How do you get a protein to hold on to helices whose surface mixes charged side chains with small hydrophobic patches? Covering a charge strips away its water, so a binder has to offer something in return while still fitting the nonpolar surface next door. That is the problem our nanobody faces on its target, a DUF507 domain-containing protein.

Here is the target: MRLYKGQVPVVAAEITRSLIASGDLEVEDANIVEVERDIESVLNEYIRLDRELNSEAREIQSDQGGGFGRIKTRLAKQKGVEDLKDDPVGFIIAQLIDIFFHSNFVEEVYADDREMRTKLKPMLEKYMKVQEQLDSEVRDKIKNLTEGSRDWDVEYQKAMERIKRTKNLE

And here is the starting nanobody: EVKLVESGGGLVQPGGSLRLSCAASGSDEIFIFMGWYRQTPGKQRDLVADIFDNGGTIYGDSVKGRFTISRDNTKNTVYLQMNSLKPEDTAVYYCYGLLAFSGKYWGQGTQVTVSS

Predicted starting complex, target first:
Amino acid sequence: MRLYKGQVPVVAAEITRSLIASGDLEVEDANIVEVERDIESVLNEYIRLDRELNSEAREIQSDQGGGFGRIKTRLAKQKGVEDLKDDPVGFIIAQLIDIFFHSNFVEEVYADDREMRTKLKPMLEKYMKVQEQLDSEVRDKIKNLTEGSRDWDVEYQKAMERIKRTKNLE
Amino acid sequence: EVKLVESGGGLVQPGGSLRLSCAASGSDEIFIFMGWYRQTPGKQRDLVADIFDNGGTIYGDSVKGRFTISRDNTKNTVYLQMNSLKPEDTAVYYCYGLLAFSGKYWGQGTQVTVSS
């Protein structure tokens, strides 16, 4: 799962407005934009942390060898953010719930943690599963090629890069 | 290319009514939500109303009970019925919409003037 920087404003807008419309957050009209910015800050911090973790894991792999995924998991544990790798949606939801209770711009939170997670999870997964959705679309377009062939790898990469540019994904 | 085109603005007397329309074109995606903002000179855009693809709505406090937002997904169009209009409703009204993968879109705005 992956969150792209270009998605951040869209995700923040959907979460803010959906939770207000459902009655789970009470926010004054003048402060709706500020709550969107609070959510954007959580999402941008997640992206920043994930990029830093990836960069450090690449350096260790280059210097010491080993599997990237295993190195990243170990680094996440050392930094106290192990859910960032293993359950990125759950990690973000925890940060969102925290900011809702501490933001000066949220008047009241009416949903409990369980209700909030149930609502936030599908909204986040819709955006963070973009790679899986694009993968399915590309595979359908090139299904006449044998997966694992050189031609398949080349056409897959070309189609994926084209779609990402069109959708403003990093 | 996604476009939002507003229509229905104009001059109306206090207590009158006006109906705005915003037609979306250039995308096969369904908007997560569409809505209206308004802006007076020198101020930020204020939320007027949102409507979600599932029918959920948000109204700004100053328009609750007077304005009704609706949408027709088959025409990719959102409507704002404005009743009991007041001089303070005078503004440029902007349509906007959110697409999950293509982002936020704004119309060019339509002027609403409430004056004797």
């Amino acid at each position: 799962m992956r969150l792209y920087k270009g998605q951040v404003p869209v995700v923040a807008a959907e979460i803010t407005r959906s939770l207000i419309a459902s009655g789970d957050l009470e926010v004054e009209d003048a402060n709706i934009v500020e709550v969107e910015r609070d959510i954007e800050s959580v999402l941008n911090e997640y992206i920043r942390l994930d990029r830093e973790l990836n960069s450090e894991a690449r350096e260790i792999q280059s210097d010491q060898g080993g599997g990237f995924g295993r190195i990243k998991t170990r680094l996440a544990k050392q930094k106290g953010v192990e859910d960032l790798k293993d359950d990125p949606v759950g990690f973000i939801i925890a940060q969102l719930i925290d900011i809702f209770f501490h933001s000066n711009f949220v008047e009241e939170v009416y949903a409990d943690d369980r209700e909030m997670r149930t609502k936030l999870k599908p909204m986040l997964e819709k955006y963070m599963k973009v790679q899986e959705q694009l993968d399915s679309e590309v595979r359908d377009k090139i299904k006449n090629l044998t997966e694992g062939s050189r031609d398949w790898d080349v056409e897959y990469q070309k189609a994926m890069e084209r779609i990402k540019r069109t959708k403003n994904l990093e | 290319e996604v476009k939002l085109v507003e229509s229905g603005g104009g001059l109306v007397q206090p207590g009158g009514s006006l109906r705005l329309s915003c037609a979306a074109s250039g995308s096969d995606e369904i908007f997560i939500f569409m809505g209206w903002y308004r802006q007076t000179p020198g101020k930020q855009r204020d939320l007027v109303a949102d409507i979600f693809d599932n029918g959920g709505t948000i109204y700004g406090d100053s328009v609750k009970g007077r304005f009704t937002i609706s949408r027709d997904n088959t025409k990719n169009t959102v409507y704002l019925q404005m009743n009991s209009l007041k001089p303070e409703d005078t503004a440029v009204y902007y349509c906007y919409g959110l697409l999950a993968f293509s982002g936020k879109y704004w119309g060019q705005g339509t002027q609403v003037t409430v004056s004797s």

Numbering runs sequentially along each chain, not by an antibody scheme. Every structure and binding outcome here is predicted, and none is measured.

At the start, the binder's F33, Y37, D50, F52, I58 and Y96 gather around target R17, while CDR3 also reaches target V10, E36, Y127 and V130. Each round makes substitutions in the best design so far, which I call the template.

## Round 1: I58E

We begin in CDR2, where I58 rests against target R17, I20 and A21. Once I58E is made, the binder is predicted to grip more loosely than the template. No reliable bound structure emerges, but placing a charge against nonpolar I20 and A21 is plausibly costly.

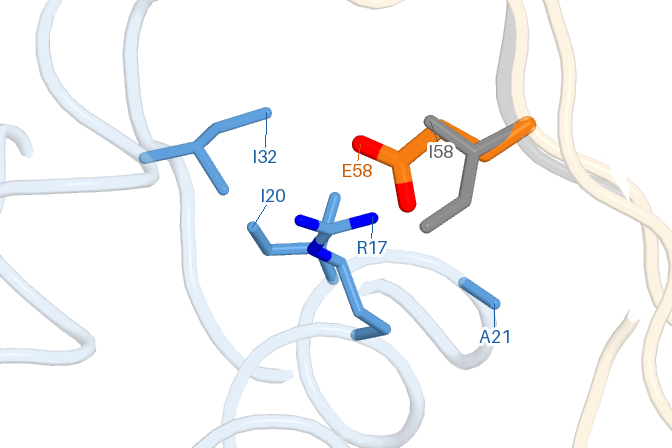
I58E laid onto the earlier design's pose, with the old side chain gray, the new one orange, and target R17, I20, A21 and I32 blue. Each close-up shows one of several predicted models, with close polar atoms joined by dashes; a bond that most other predictions lack is treated as absent in the text.

## Round 2: L98E/K104A

In CDR3, L98 lies against target V10 and E14, while K104 touches target P9 and forms a salt bridge with E36. The computed verdict on L98E/K104A is destabilizing, and the binder's placement becomes uncertain. An acid beside E14 could be responsible, as could removing the salt bridge.

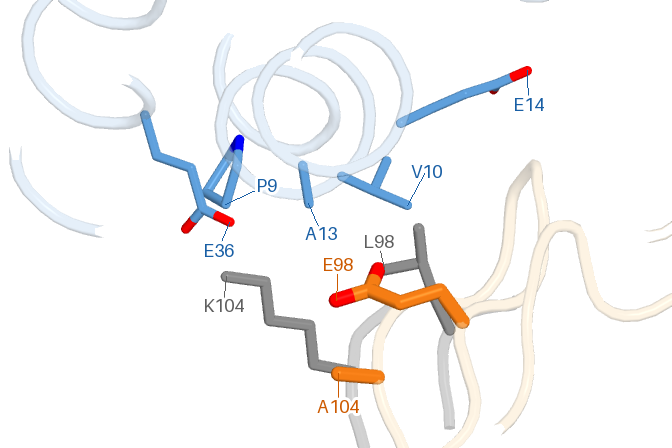
L98E/K104A with target P9, V10, A13, E14 and E36.

## Round 3: L98R

Now that leucine over target V10 and E14 becomes arginine. Placed in the template, L98R shifts predicted binding unfavorably, leaving no dependable contacts to inspect. A positive charge might have complemented E14, so I infer that compact, nonpolar packing matters more here.

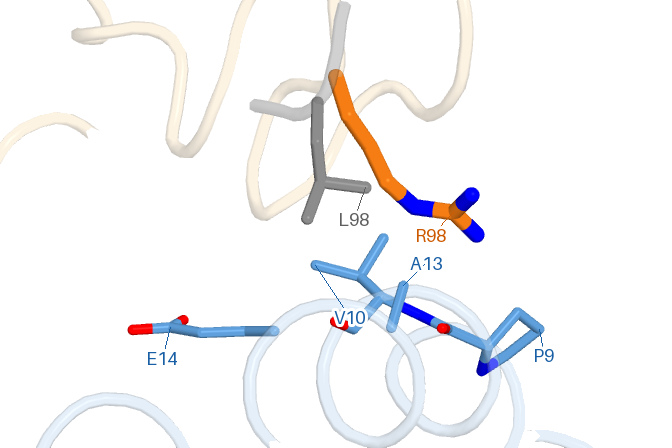
L98R with target P9, V10, A13 and E14.

## Round 4: T57D

T57, in CDR2, only grazes target A21. If T57D is applied, binding is expected to go down. The model cannot settle on a pose, and so slight an original contact does not explain why.

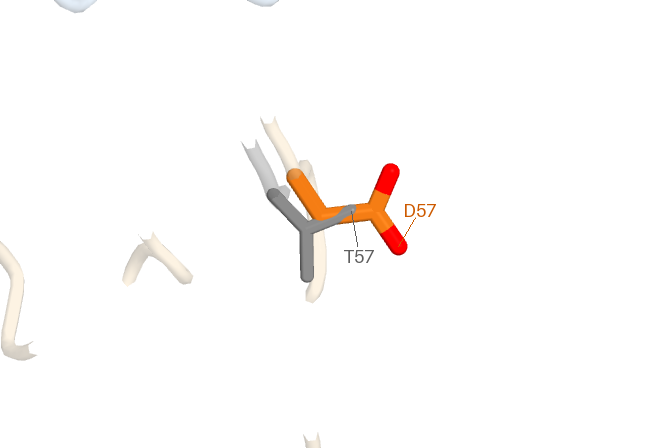
T57D, with no target residue close enough to draw.

## Round 5: I58L

We return to the binder's I58, over target R17, I20 and A21, and swap in its isomer. With I58L, the modelled grip is looser than the template's, and the docking is uncertain. Since both leucine and glutamate lose, this spot may need isoleucine's beta-branched shape as well as its hydrophobicity.

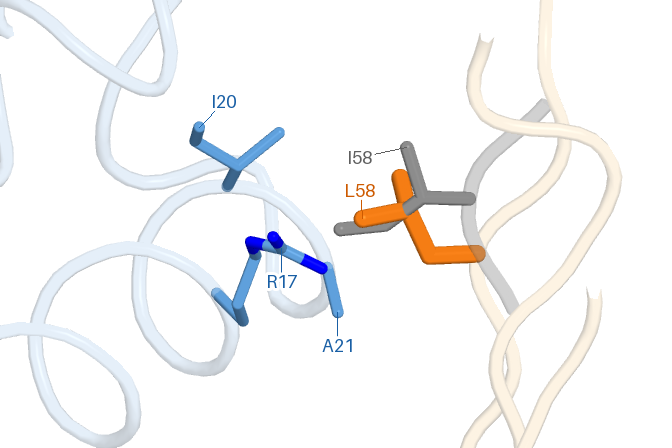
I58L with target R17, I20 and A21.

## Round 6: F101Q

F101, in CDR3, leans on target V130. For F101Q, the predicted verdict is neutral, so the template keeps phenylalanine. Glutamine merely brushes target K167, which suggests that the ring's contact with V130 contributes little at this stage.

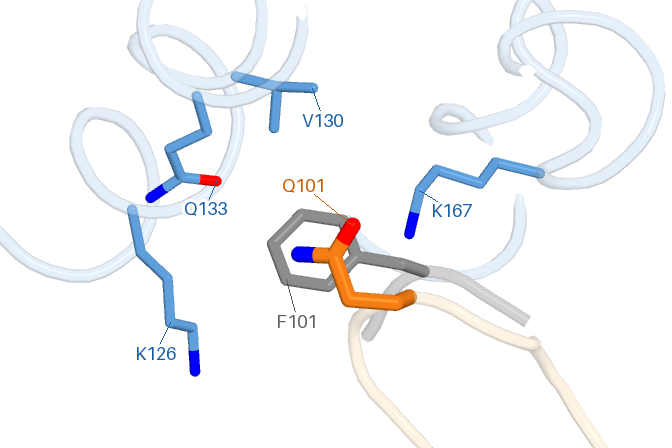
F101Q with target K126, V130, Q133 and K167.

## Round 7: F33Q

In CDR1, F33 sits against target R17. Putting F33Q into the template moves computed binding the unfavorable way, with no trustworthy pose. Aromatic rings can stabilize arginine through cation–π attraction, which glutamine cannot supply.

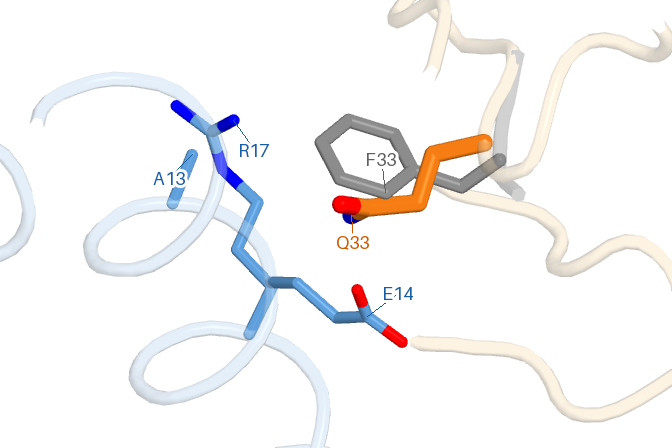
F33Q with target A13, E14 and R17.

## Round 8: F33S

Next, the same ring on target R17 gives way to a small serine. Apply F33S, and predicted binding falls. We get no clear complex, but serine probably leaves much of the arginine uncovered.

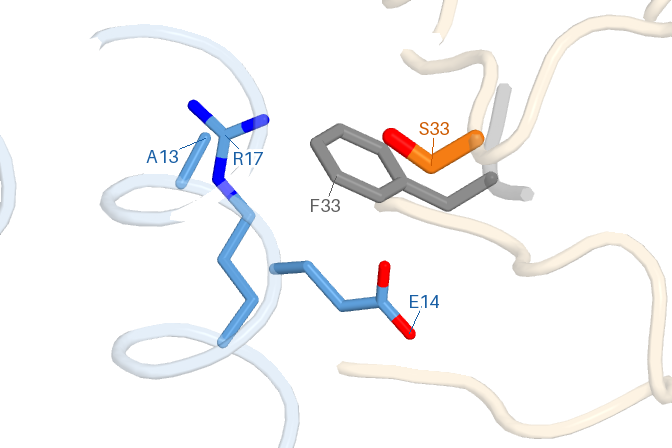
F33S with target A13, E14 and R17.

## Round 9: Y96M

Y96, in CDR3, makes a hydrogen bond to target R17. Once Y96M is made, the binder is expected to hold less tightly than the template. Its position is unresolved, though losing the tyrosine hydroxyl, and perhaps the ring, is a reasonable explanation.

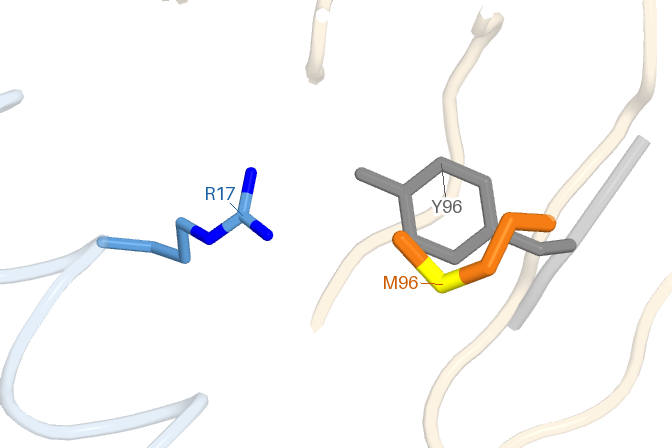
Y96M with target R17.

## Round 10: F33M

Back at the binder's F33, against target R17, we try a flexible hydrophobic side chain. The computed verdict on F33M is destabilizing, again without a secure pose. Alongside glutamine and serine, methionine suggests that this position needs an aromatic ring.

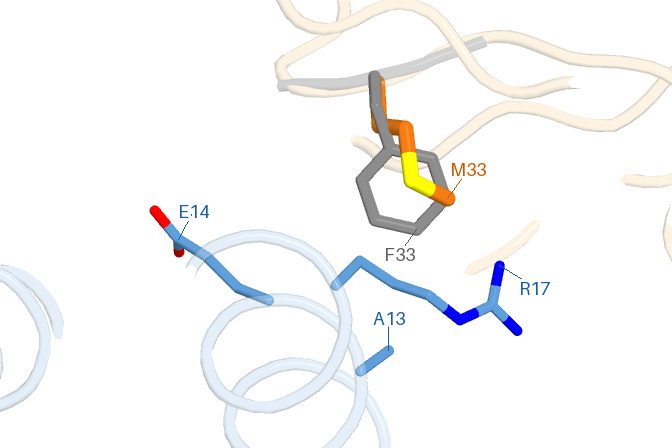
F33M laid onto the earlier design's pose, with target A13, E14 and R17.

## Round 11: G103Y

G103, in CDR3, makes only glancing contact with target V10. In the template, G103Y shifts modelled binding unfavorably, and no convincing arrangement appears. Tyrosine may be too bulky, or the loop may need glycine's backbone freedom.

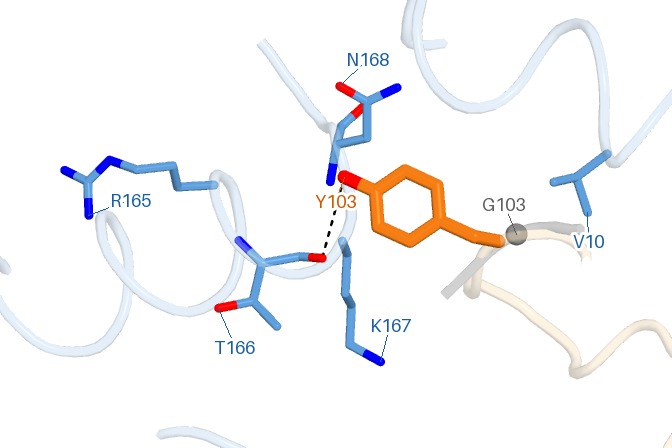
G103Y with target V10, R165, T166, K167 and N168.

## Round 12: A100E

Our template is still the starting design, whose A100 in CDR3 touches target Y127. If A100E is applied, predicted binding goes up, and this becomes the new template. Glutamate keeps the Y127 contact and also lies against target K126. Its longer reach and opposite charge probably suit that lysine, although no salt bridge is seen in this model.

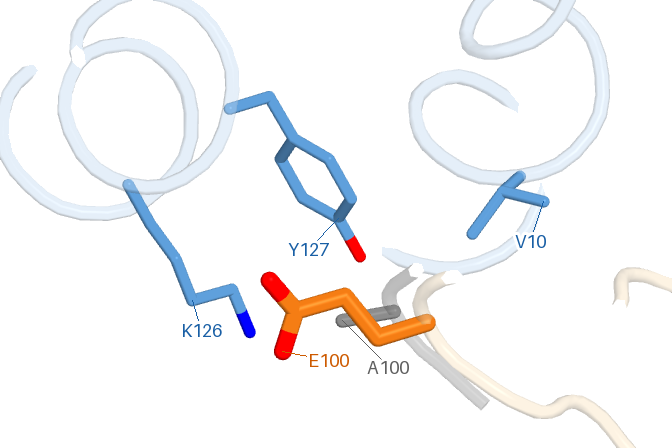
A100E with target V10, K126 and Y127.

## Round 13: F33Y/F52L

In this template, the binder's F33 touches target A13 and R17, and its F52, in CDR2, touches target R17, S18 and A21. With F33Y/F52L, the predicted grip tightens, and we carry both forward.

Both new side chains keep the same partners, while the binder's K104 loses contact with target P9, so the contacts do not explain the gain. Tyrosine preserves the ring and leucine may fit more comfortably, but we cannot credit either alone.

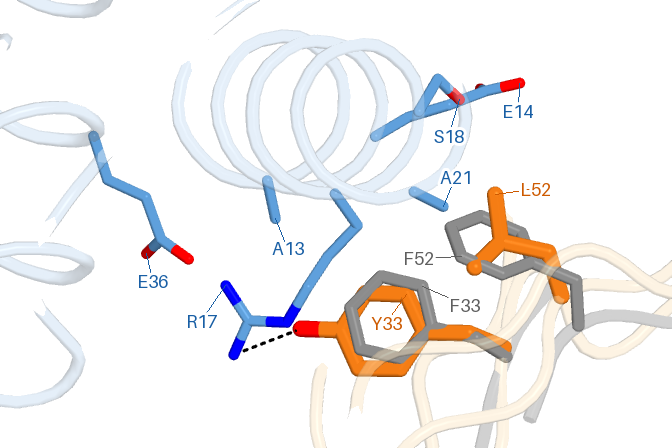
F33Y/F52L with target A13, E14, R17, S18, A21 and E36.

## Round 14: I32V

The binder's I32, in CDR1, rests on target E14. The computed verdict on I32V is neutral, and isoleucine stays. Valine still reaches E14, so the extra carbon seems dispensable.

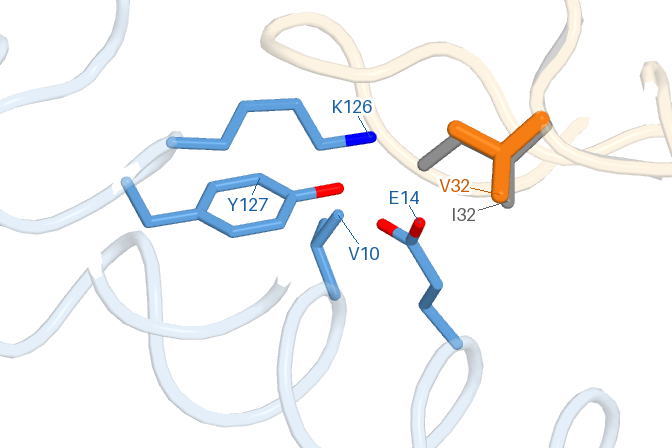
I32V with target V10, E14, K126 and Y127.

## Round 15: E29L

The binder's E29, also in CDR1, has no consistent contact with the target. Placed in the template, E29L shifts predicted binding favorably, so we keep it.

Leucine finds no lasting partner either, but contacts change elsewhere. The binder's E100 gains a salt bridge with target K126 and leaves Y127. Its F101 now lies against target Y127 and makes a backbone hydrogen bond to target Q7. Its D61 is also no longer close to the like charge of target E28. The effect looks indirect, perhaps through loops settling differently.

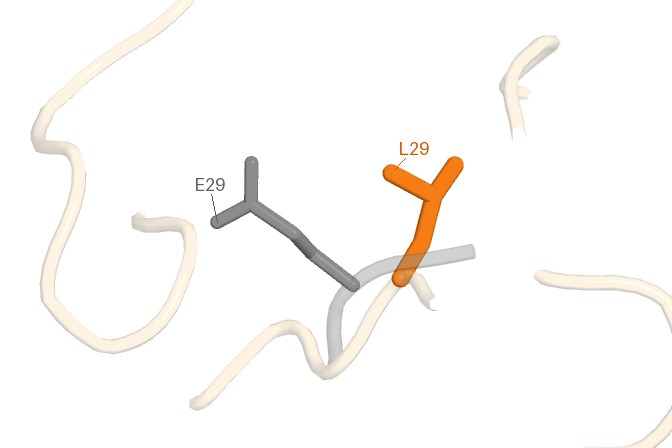
E29L, with no target residue close enough to draw.

## Round 16: L52F/S102T

The binder's L52 covers target R17, S18 and A21, and its S102, in CDR3, makes a backbone hydrogen bond to target N168. If L52F/S102T is applied, computed binding goes down, and the template stands.

Phenylalanine keeps the same partners, but threonine only skims target V10 and N168, without the hydrogen bond. That loss may be the cost. A preference for leucine at 52 would also fit round 13, but neither round isolates it.

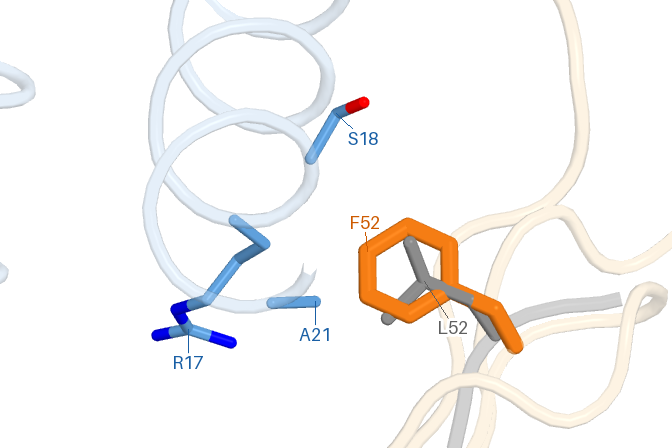
L52F with target R17, S18 and A21.

## What this target wants

The best design comes from round 15 and carries E29L/F33Y/F52L/A100E. It is predicted to bind far better than the start, with a confidently modelled interface.

Here is its sequence: EVKLVESGGGLVQPGGSLRLSCAASGSDLIFIYMGWYRQTPGKQRDLVADILDNGGTIYGDSVKGRFTISRDNTKNTVYLQMNSLKPEDTAVYYCYGLLEFSGKYWGQGTQVTVSS

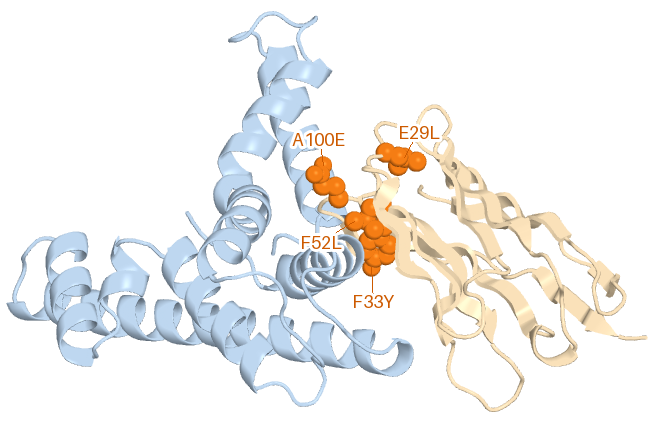
The final complex, with the target pale blue, the binder pale orange, and side chains that differ from the start as orange spheres.

The predictions favor a binder that surrounds target R17, with an aromatic ring at binder position 33 and a hydrogen-bonding tyrosine at 96. The binder's Y37 adds a hydrogen bond and D50 a salt bridge, though neither is varied here. Nearby, they favor fitted nonpolar side chains: isoleucine at 58, leucine at 98 and possibly leucine at 52.

Along CDR3, the favored design offers glutamate at 100 to target K126, keeps glycine at 103, and retains the links from S102 to target N168 and from K104 to target E36. In CDR1, leucine is preferred to glutamate at 29, apparently indirectly. Binder positions 32 and 101 each tolerate the substitution tried, although F101 makes broader contacts in the final design.

What the predictions disfavor is removing the ring at 33 or 96, putting charge at 58 or 98, placing aspartate at 57, or adding bulk at 103. And at 58, even a change as conservative as leucine is one to avoid.